Target, the carrier domain-containing protein from Anaerobiospirillum thomasii: MEIKNFISFLEDFLRSFCDDESIKLDENTTLSELPEWSSMALVSSLTTIQSNFNVVADLDKVYSAITVGDLYKAFQ

Starting nanobody (VHH), numbered sequentially along the chain: EVQLLESGGGLVQPGGSLRLSCAASGRLSGFFALAWFRQAPGKERELVSEILINGIINYADSVKGRFTISRDNSKNTLYLQMNSLKPEDTAVYYCNALNLTALSPDYYWGQGTLVTVSS

The predicted pose of the binder on its target:
Amino acid sequence: MEIKNFISFLEDFLRSFCDDESIKLDENTTLSELPEWSSMALVSSLTTIQSNFNVVADLDKVYSAITVGDLYKAFQ
Amino acid sequence: EVQLLESGGGLVQPGGSLRLSCAASGRLSGFFALAWFRQAPGKERELVSEILINGIINYADSVKGRFTISRDNSKNTLYLQMNSLKPEDTAVYYCNALNLTALSPDYYWGQGTLVTVSS
């Protein structure tokens, strides 16, 4: 999974999940800056990513992620 | 397994304040999210506020600026400070802890504490 495809997928998911087409992400975006980054949004998005890209997340890295790039690394 | 017990609910006038506490039987520091939910009569349970393990804090729009979530890991206790209370805040308030296993959520719930805001 390439990082640009991960970011694009997560961006589209959050725009739909939050009903906010203005959401823009890059690998340096801090997760706390996202207006509706809830546990529900995170779990739903990561579950969908695992299914869509046929990958498995490293939960320790998910738990410690601060940025979008950090979150991407959880799927390596 | 963790057991959660809420306290601090009661009857308060509009504009008043309450502080809810949630005592945990074990450590709170390993959960992916700690949260307060509420359920008003005839309504669905809704998220009030949460703290994620990475430090992110979220509030429902209806409580932003009035409620503050916090925790004390040394006492294994989660708090909700509720200020400028309104009749619309009347509900049973539930403490919640979320654990993830392979992104499968395990939710642990308290039994709830009633908050009534009435003149």
């Amino acid at each position: 999974m390439e990082i640009k495809n991960f970011i694009s997928f997560l961006e589209d998911f959050l725009r739909s999940f939050c009903d906010d087409e203005s959401i823009k992400l890059d690998e340096n975006t801090t997760l706390s800056e996202l207006p509706e980054w809830s546990s529900m949004a995170l779990v739903s998005s990561l579950t969908t990513i695992q299914s869509n890209f046929n990958v498995v997340a490293d939960l320790d890295k998910v738990y410690s992620a601060i940025t979008v790039g950090d979150l991407y690394k959880a799927f390596q | 397994e963790v057991q959660l017990l809420e306290s601090g609910g009661g009857l308060v006038q509009p504009g008043g304040s309450l502080r809810l506490s949630c005592a945990a039987s074990g450590r709170l520091s390993g959960f992916f999210a700690l949260a307060w939910f509420r359920q008003a009569p005839g309504k669905e349970r809704e998220l009030v506020s949460e703290i994620l393990i990475n430090g992110i804090i979220n509030y429902a729009d209806s409580v932003k600026g009035r409620f503050t979530i916090s925790r004390d890991n040394s006492k294994n206790t989660l708090y909700l400070q509720m200020n400028s209370l309104k009749p619309e805040d009347t509900a049973v308030y539930y403490c919640n802890a979320l654990n993830l296993t392979a992104l499968s959520p395990d939710y642990y719930w308290g039994q709830g504490t009633l908050v009534t805001v009435s003149s």

All structures were computed, and every effect on binding was judged from a prediction of the interface rather than measured.

## Mutant 1

L98→A and L100→I, both in CDR3, were predicted to diminish binding relative to the starting design. Binder L100 had rested against target V43 and Y63 and hydrogen-bonded to Y63 through its backbone, while L98 grazed target S39. The mutant could not be placed reliably, so neither mutation could be singled out.

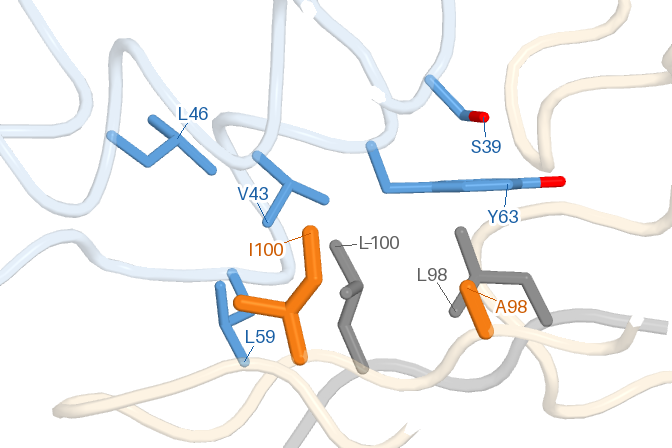
L98→A and L100→I near target S39, V43 and Y63, with old side chains gray, new ones orange and target residues blue. Only one of the repeated predictions is pictured each time, with dashes for its possible hydrogen bonds; the text counts only contacts that most of the models share.

## Mutant 2

Pairing N54→L in CDR2 with A102→M in CDR3 lowered predicted binding. Binder N54 had only brushed target Y63 and A65, and A102 had brushed target Q50 and L59. No dependable complex emerged with the greasier replacements, and such light contacts did not explain why. The starting design remained the running best.

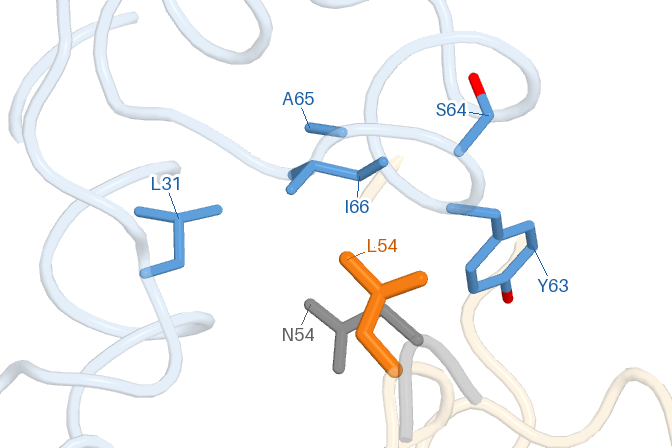
N54→L beside target Y63, S64 and A65.

## Mutant 3

F32→Y in CDR1 and L103→S in CDR3 were predicted to boost binding greatly, and both entered the running best. Binder Y32 kept the ring's packing against target L42 and Y63 but no longer leaned on S39. The small, polar S103 gave up leucine's contacts with target L46, Q50 and L59. Meanwhile binder L100 reached target L46, and binder L52 replaced E50 in packing against target S38.

Neither mutated residue gained a contact, so the benefit may have come from the interface settling differently.

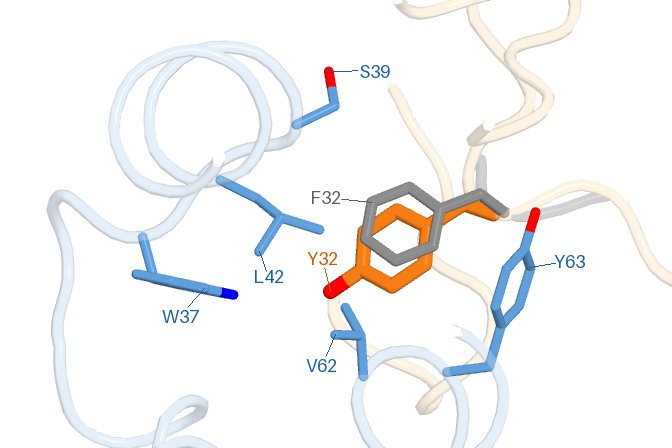
F32→Y among target S39, L42 and Y63.

## Mutant 4

With N58→V in CDR2 and Y107→W in CDR3, predicted binding fell. Binder N58 had hydrogen-bonded to the backbone of target W37, whereas valine, with no polar side-chain group, merely skimmed that residue. Binder W107 gained packing against target V43, but binder I56 lost target W37 and binder L100 lost target L46. These losses plausibly outweighed the larger ring's contribution.

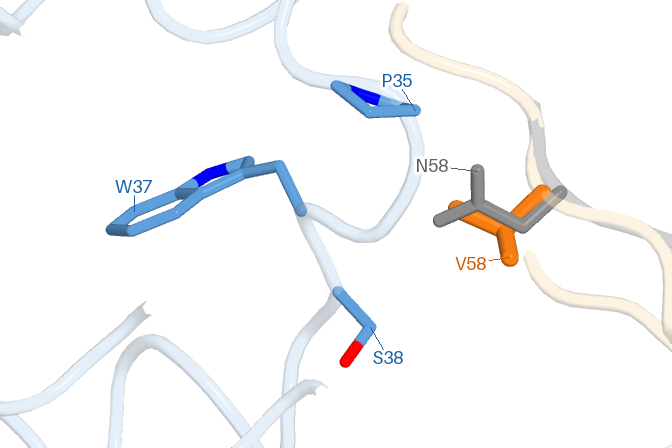
N58→V next to target P35, W37 and S38.

## Mutant 5

The mutant carrying Y32→A in CDR1 and I53→M in CDR2 was predicted to bind less well than the running best. Alanine still met target Y63 but fell short of L42, while methionine lay against Y63 as isoleucine had. Removing the ring from this hydrophobic patch seemed the likelier cause.

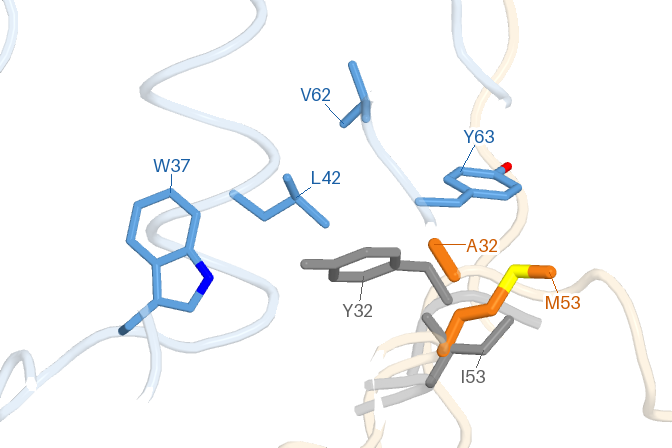
Y32→A and I53→M with target L42, V62 and Y63.

## Mutant 6

A boost in predicted binding followed I56→F in CDR2 and A102→P in CDR3, and both were carried forward. Proline packed against target L59, which alanine had hardly reached, and may also have stiffened the loop. Binder F56 kept only target S32 from isoleucine's contacts with L31, S32 and W37, although later models of this design also showed it against W37. Binder L52 lost target S38, and binder L100 lost target L46. The gain could not be assigned to either mutation alone.

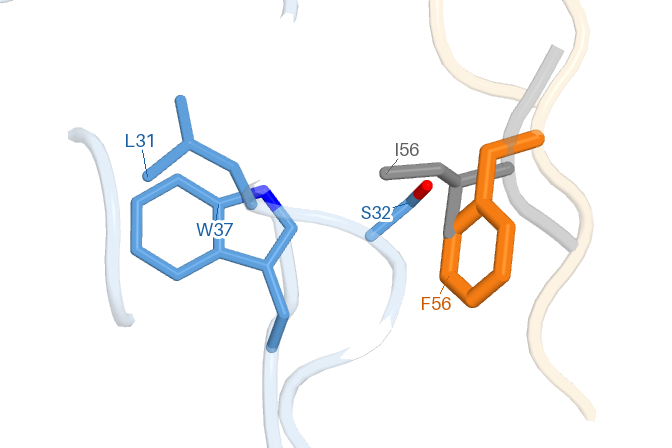
I56→F beside target L31, S32 and W37.

## Mutant 7

G30→P in CDR1 and Y107→V in CDR3 were predicted to diminish binding sharply. Binder G30 had made only glancing contact with target Y63, as had binder Y107 with target V43, yet the mutant had no trustworthy placement. Proline may have forbidden a backbone shape that glycine allowed, but the contacts themselves offered no explanation.

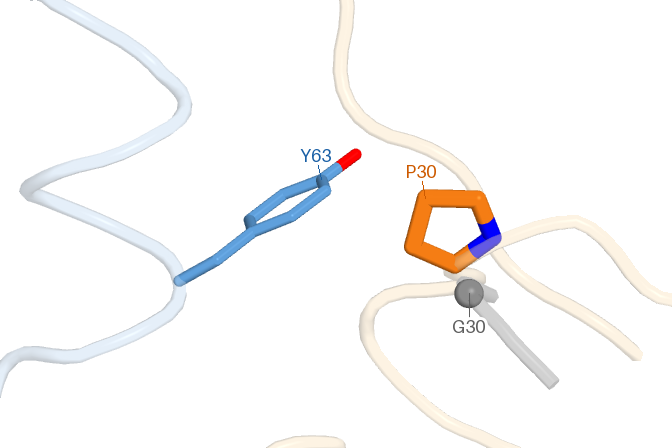
G30→P near target Y63.

## Mutant 8

Predicted binding dropped steeply with the CDR3 mutations N99→G and L100→F. Binder N99 and the backbone of L100 had each hydrogen-bonded to target Y63, and both bonds disappeared. Glycine made no lasting contact, while phenylalanine spread across target L46, L59, V62 and Y63. Broader hydrophobic packing apparently did not make up for a loop that no longer held Y63 in the same way.

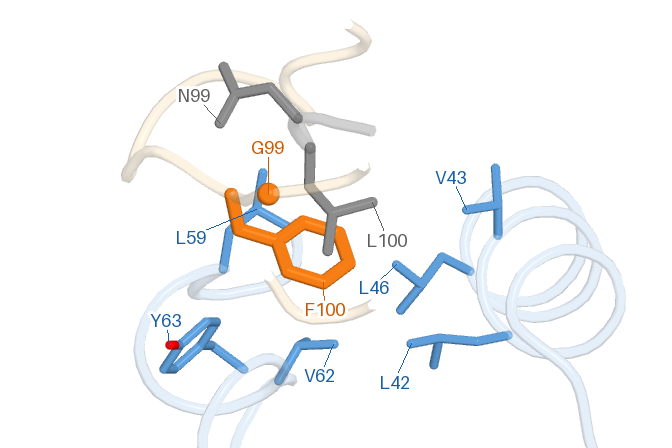
N99→G and L100→F with target L46, L59, V62 and Y63.

## Mutant 9

N99→R and S104→G, both in CDR3, were predicted to boost binding, making this mutant the running best. Arginine gave up asparagine's hydrogen bond to target Y63 and only grazed it, and binder position 104 had no steady contact before or after. The contacts did not explain the gain, though glycine might have eased the loop's conformation. The hydrogen bond from position 99 appeared dispensable.

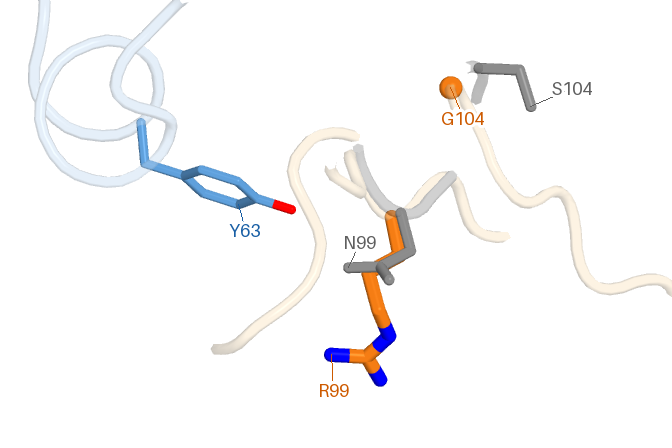
N99→R and S104→G with target Y63.

## Mutant 10

Combining G30→D in CDR1 with L52→W in CDR2 greatly diminished predicted binding. Tryptophan covered target W37, S38, S39 and L42, where leucine had met only S39. Binder D30 gained a backbone hydrogen bond to target Y63, and binder Y32 reached target V62. However, binder N58 lost its bond to the target W37 backbone, and binder L100 left target L59. The bulky indole may have displaced contacts worth more than those it added.

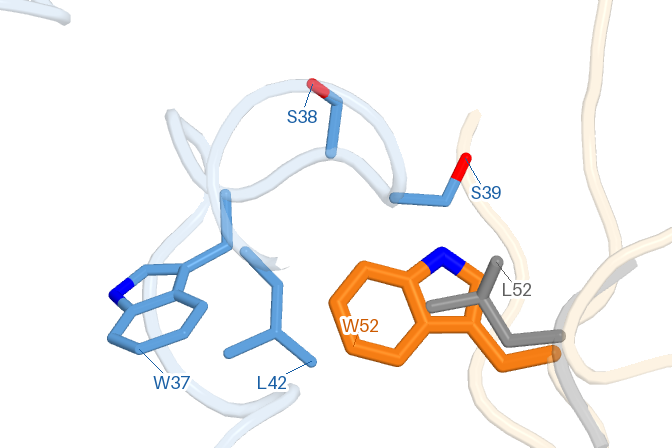
L52→W against target W37, S38, S39 and L42.

## Mutant 11

Y32→F in CDR1 and I53→V in CDR2 were predicted to diminish binding. The contact partners did not change: the ring still met target L42 and Y63, and valine still met Y63. The missing hydroxyl, the shorter aliphatic side chain or both could have mattered. A preference for tyrosine would fit mutant 3, but neither mutant isolated it.

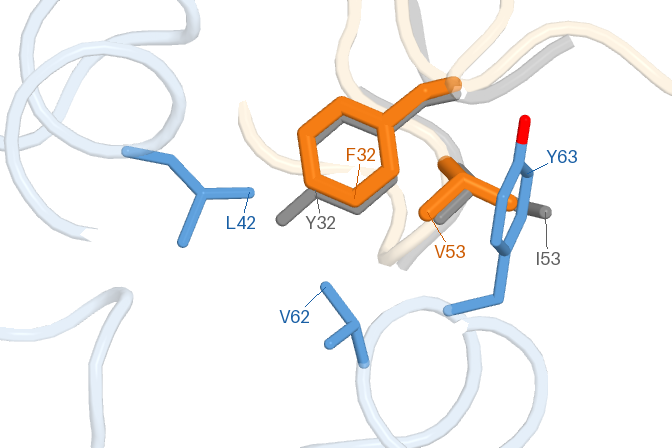
Y32→F and I53→V beside target L42, V62 and Y63.

## Mutant 12

A large loss of predicted binding came with F56→S in CDR2 and R99→P in CDR3. Binder F56 had lain against target S32 and W37, whereas serine scarcely reached S32. Proline, like arginine, only brushed target Y63. Binder Y32 gained a hydrogen bond to target W37, and binder L52 and L100 picked up target S38 and V62 respectively. These additions seemingly could not offset the lost hydrophobic bulk, a constrained CDR3 backbone, or both.

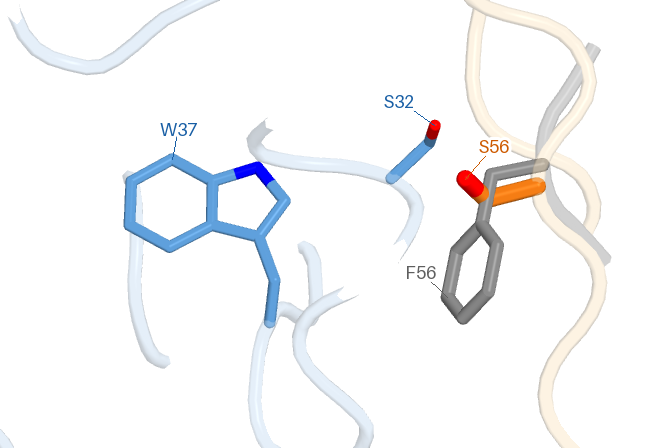
F56→S near target S32 and W37.

## Mutant 13

Y32→Q in CDR1 together with E50→P in CDR2 was predicted to diminish binding severely. The mutant had no reliable docked arrangement. It lacked both the ring that had covered target L42 and Y63 and the glutamate that had hydrogen-bonded to the side chain and backbone of target S39. Either loss could have been responsible.

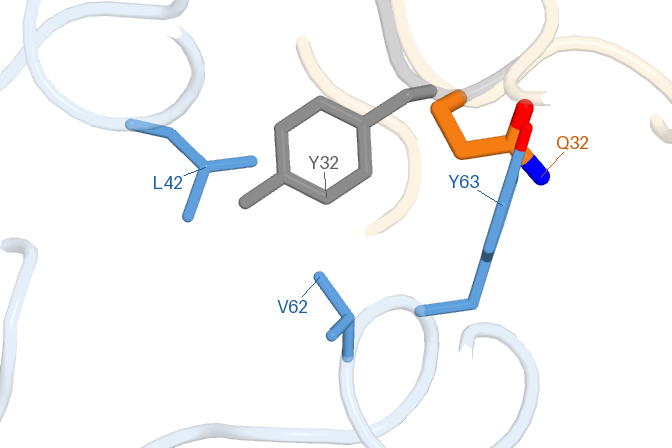
Y32→Q laid onto the earlier design's pose, with target L42, V62 and Y63.

## Mutant 14

The CDR2 mutations E50→P and I53→W left predicted binding far weaker. Again no convincing complex formed. Proline could not reproduce glutamate's hydrogen bonds to target S39 and might have distorted the binder's strand, while tryptophan may have been too large for isoleucine's place against target Y63.

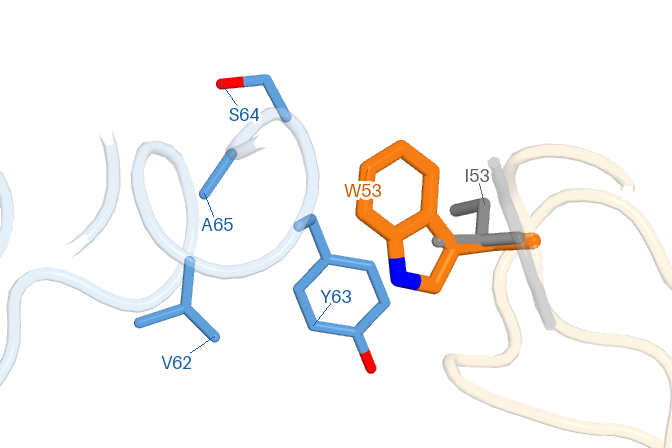
I53→W superimposed on the earlier design's pose, near target V62, Y63, S64 and A65.

## Mutant 15

L52→A in CDR2 and P105→R in CDR3 were predicted to diminish binding greatly. Binder L52 had sat against target S39 and binder P105 against target V43, and the mutant's position was uncertain. Alanine probably left a gap, and a long, charged arginine would be a poor partner for the nonpolar V43.

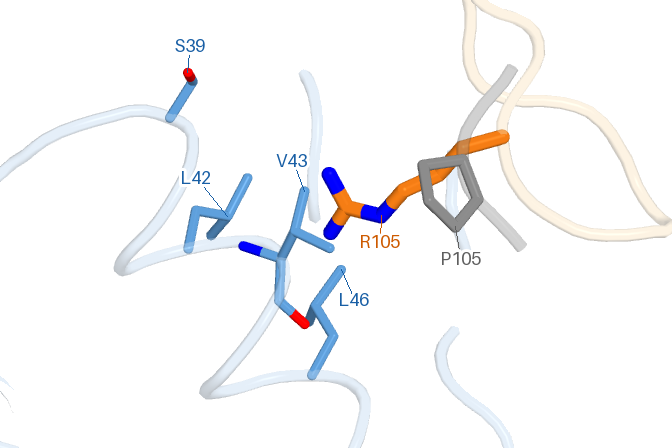
P105→R overlaid on the earlier design's pose, with target L42, V43 and L46.

## Mutant 16

Predicted binding fell far below the running best with E50→Y and I53→R in CDR2. No binding mode could be assigned with confidence. The mutations removed the carboxylate that had engaged target S39 and put a charge where isoleucine had met target Y63. Every replacement of binder E50 had now fared badly, though always alongside another mutation.

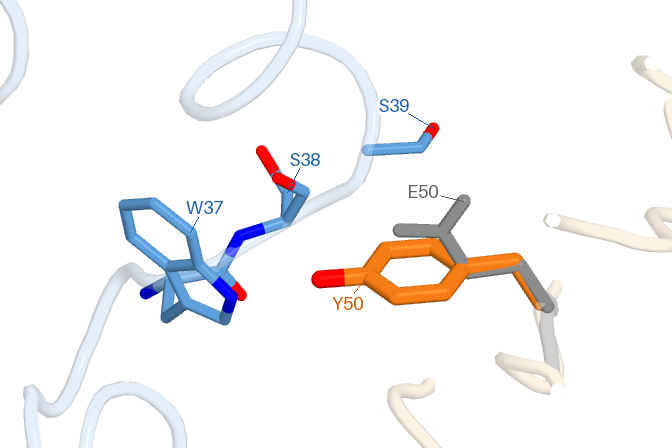
E50→Y placed on the earlier design's pose, beside target W37, S38 and S39.

## Mutant 17

G30→S in CDR1 and F56→L in CDR2 were predicted to leave binding essentially unchanged, and the running best was kept. Serine grazed target Y63 as glycine had, and leucine preserved the packing against target S32 and W37. Binder L52 added target S38, and binder L100 added target L46. Set beside mutant 12, this suggested that hydrophobic bulk could serve at position 56 without an aromatic ring.

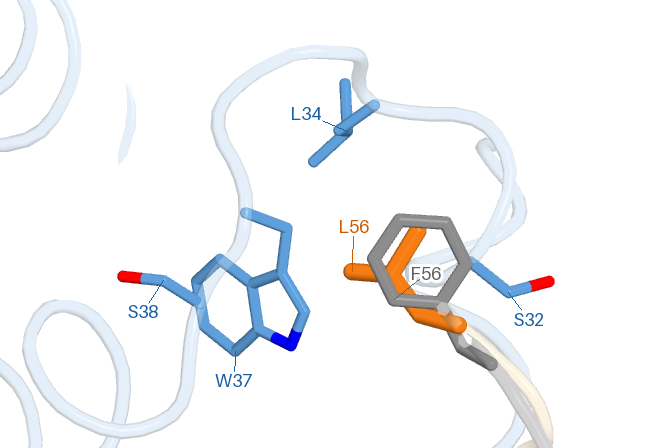
F56→L next to target S32, L34 and W37.

## Mutant 18

Y32→Q in CDR1 and Y107→D in CDR3 strongly diminished predicted binding. The mutant found no dependable position on the target. Glutamine again removed the ring from target L42 and Y63, and aspartate introduced a charge where tyrosine had lightly touched target V43. As in mutant 7, losing binder Y107 might also have cost CDR3 some internal support.

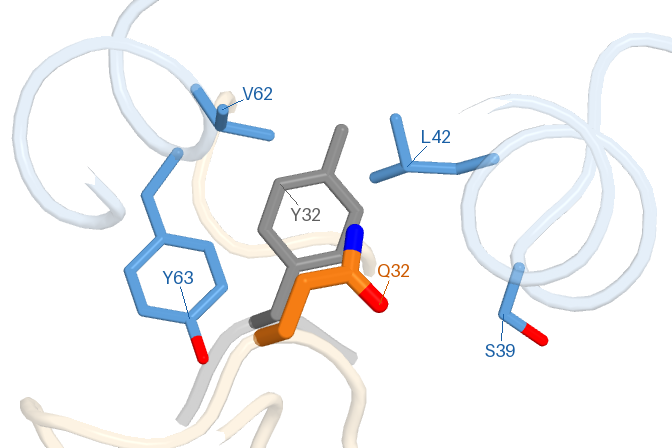
Y32→Q with target S39, L42, V62 and Y63.

## The overall best

Mutant 9 was the overall best, carrying F32→Y, I56→F, N99→R, A102→P, L103→S and S104→G. It was predicted to bind far better than the starting design, with moderate confidence in the modelled interface.

Final sequence: EVQLLESGGGLVQPGGSLRLSCAASGRLSGFYALAWFRQAPGKERELVSEILINGFINYADSVKGRFTISRDNSKNTLYLQMNSLKPEDTAVYYCNALRLTPSGPDYYWGQGTLVTVSS

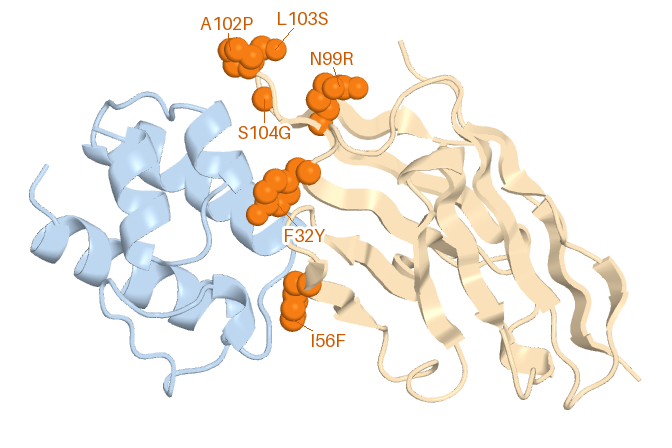
The whole final complex, with the target pale blue, the binder pale orange and side chains that differ from the start as orange spheres.

## What the predictions favored

The predictions favored nonpolar cover around target Y63 and the neighboring helical residues. This came from an aromatic ring at binder position 32, possibly best as tyrosine, against target L42 and Y63, and from binder I53 against Y63. Binder L100 packed against target L59 and Y63 while hydrogen-bonding to Y63 through its backbone. Compact prolines at binder positions 102 and 105 met target L59 and V43 respectively.

Around target W37 and S39, the favored designs kept polar anchors, with binder E50 bonded to S39 and binder N58 to the W37 backbone. Beside them sat a medium-sized leucine at binder position 52 and a sizeable hydrophobic residue, phenylalanine or leucine, at 56.

Because mutations came in pairs, the lessons for single positions remained inferences. The predictions disfavored mutants that removed those polar anchors, stripped the ring from binder position 32 or 107, made 52 much larger or smaller, shrank 56 to serine, or put arginine at 53 or 105. They also argued against adding bulk simply to touch more of the target, since the mutants with binder W52 or F100 packed more widely but lost established hydrogen bonds and were predicted to bind far less well.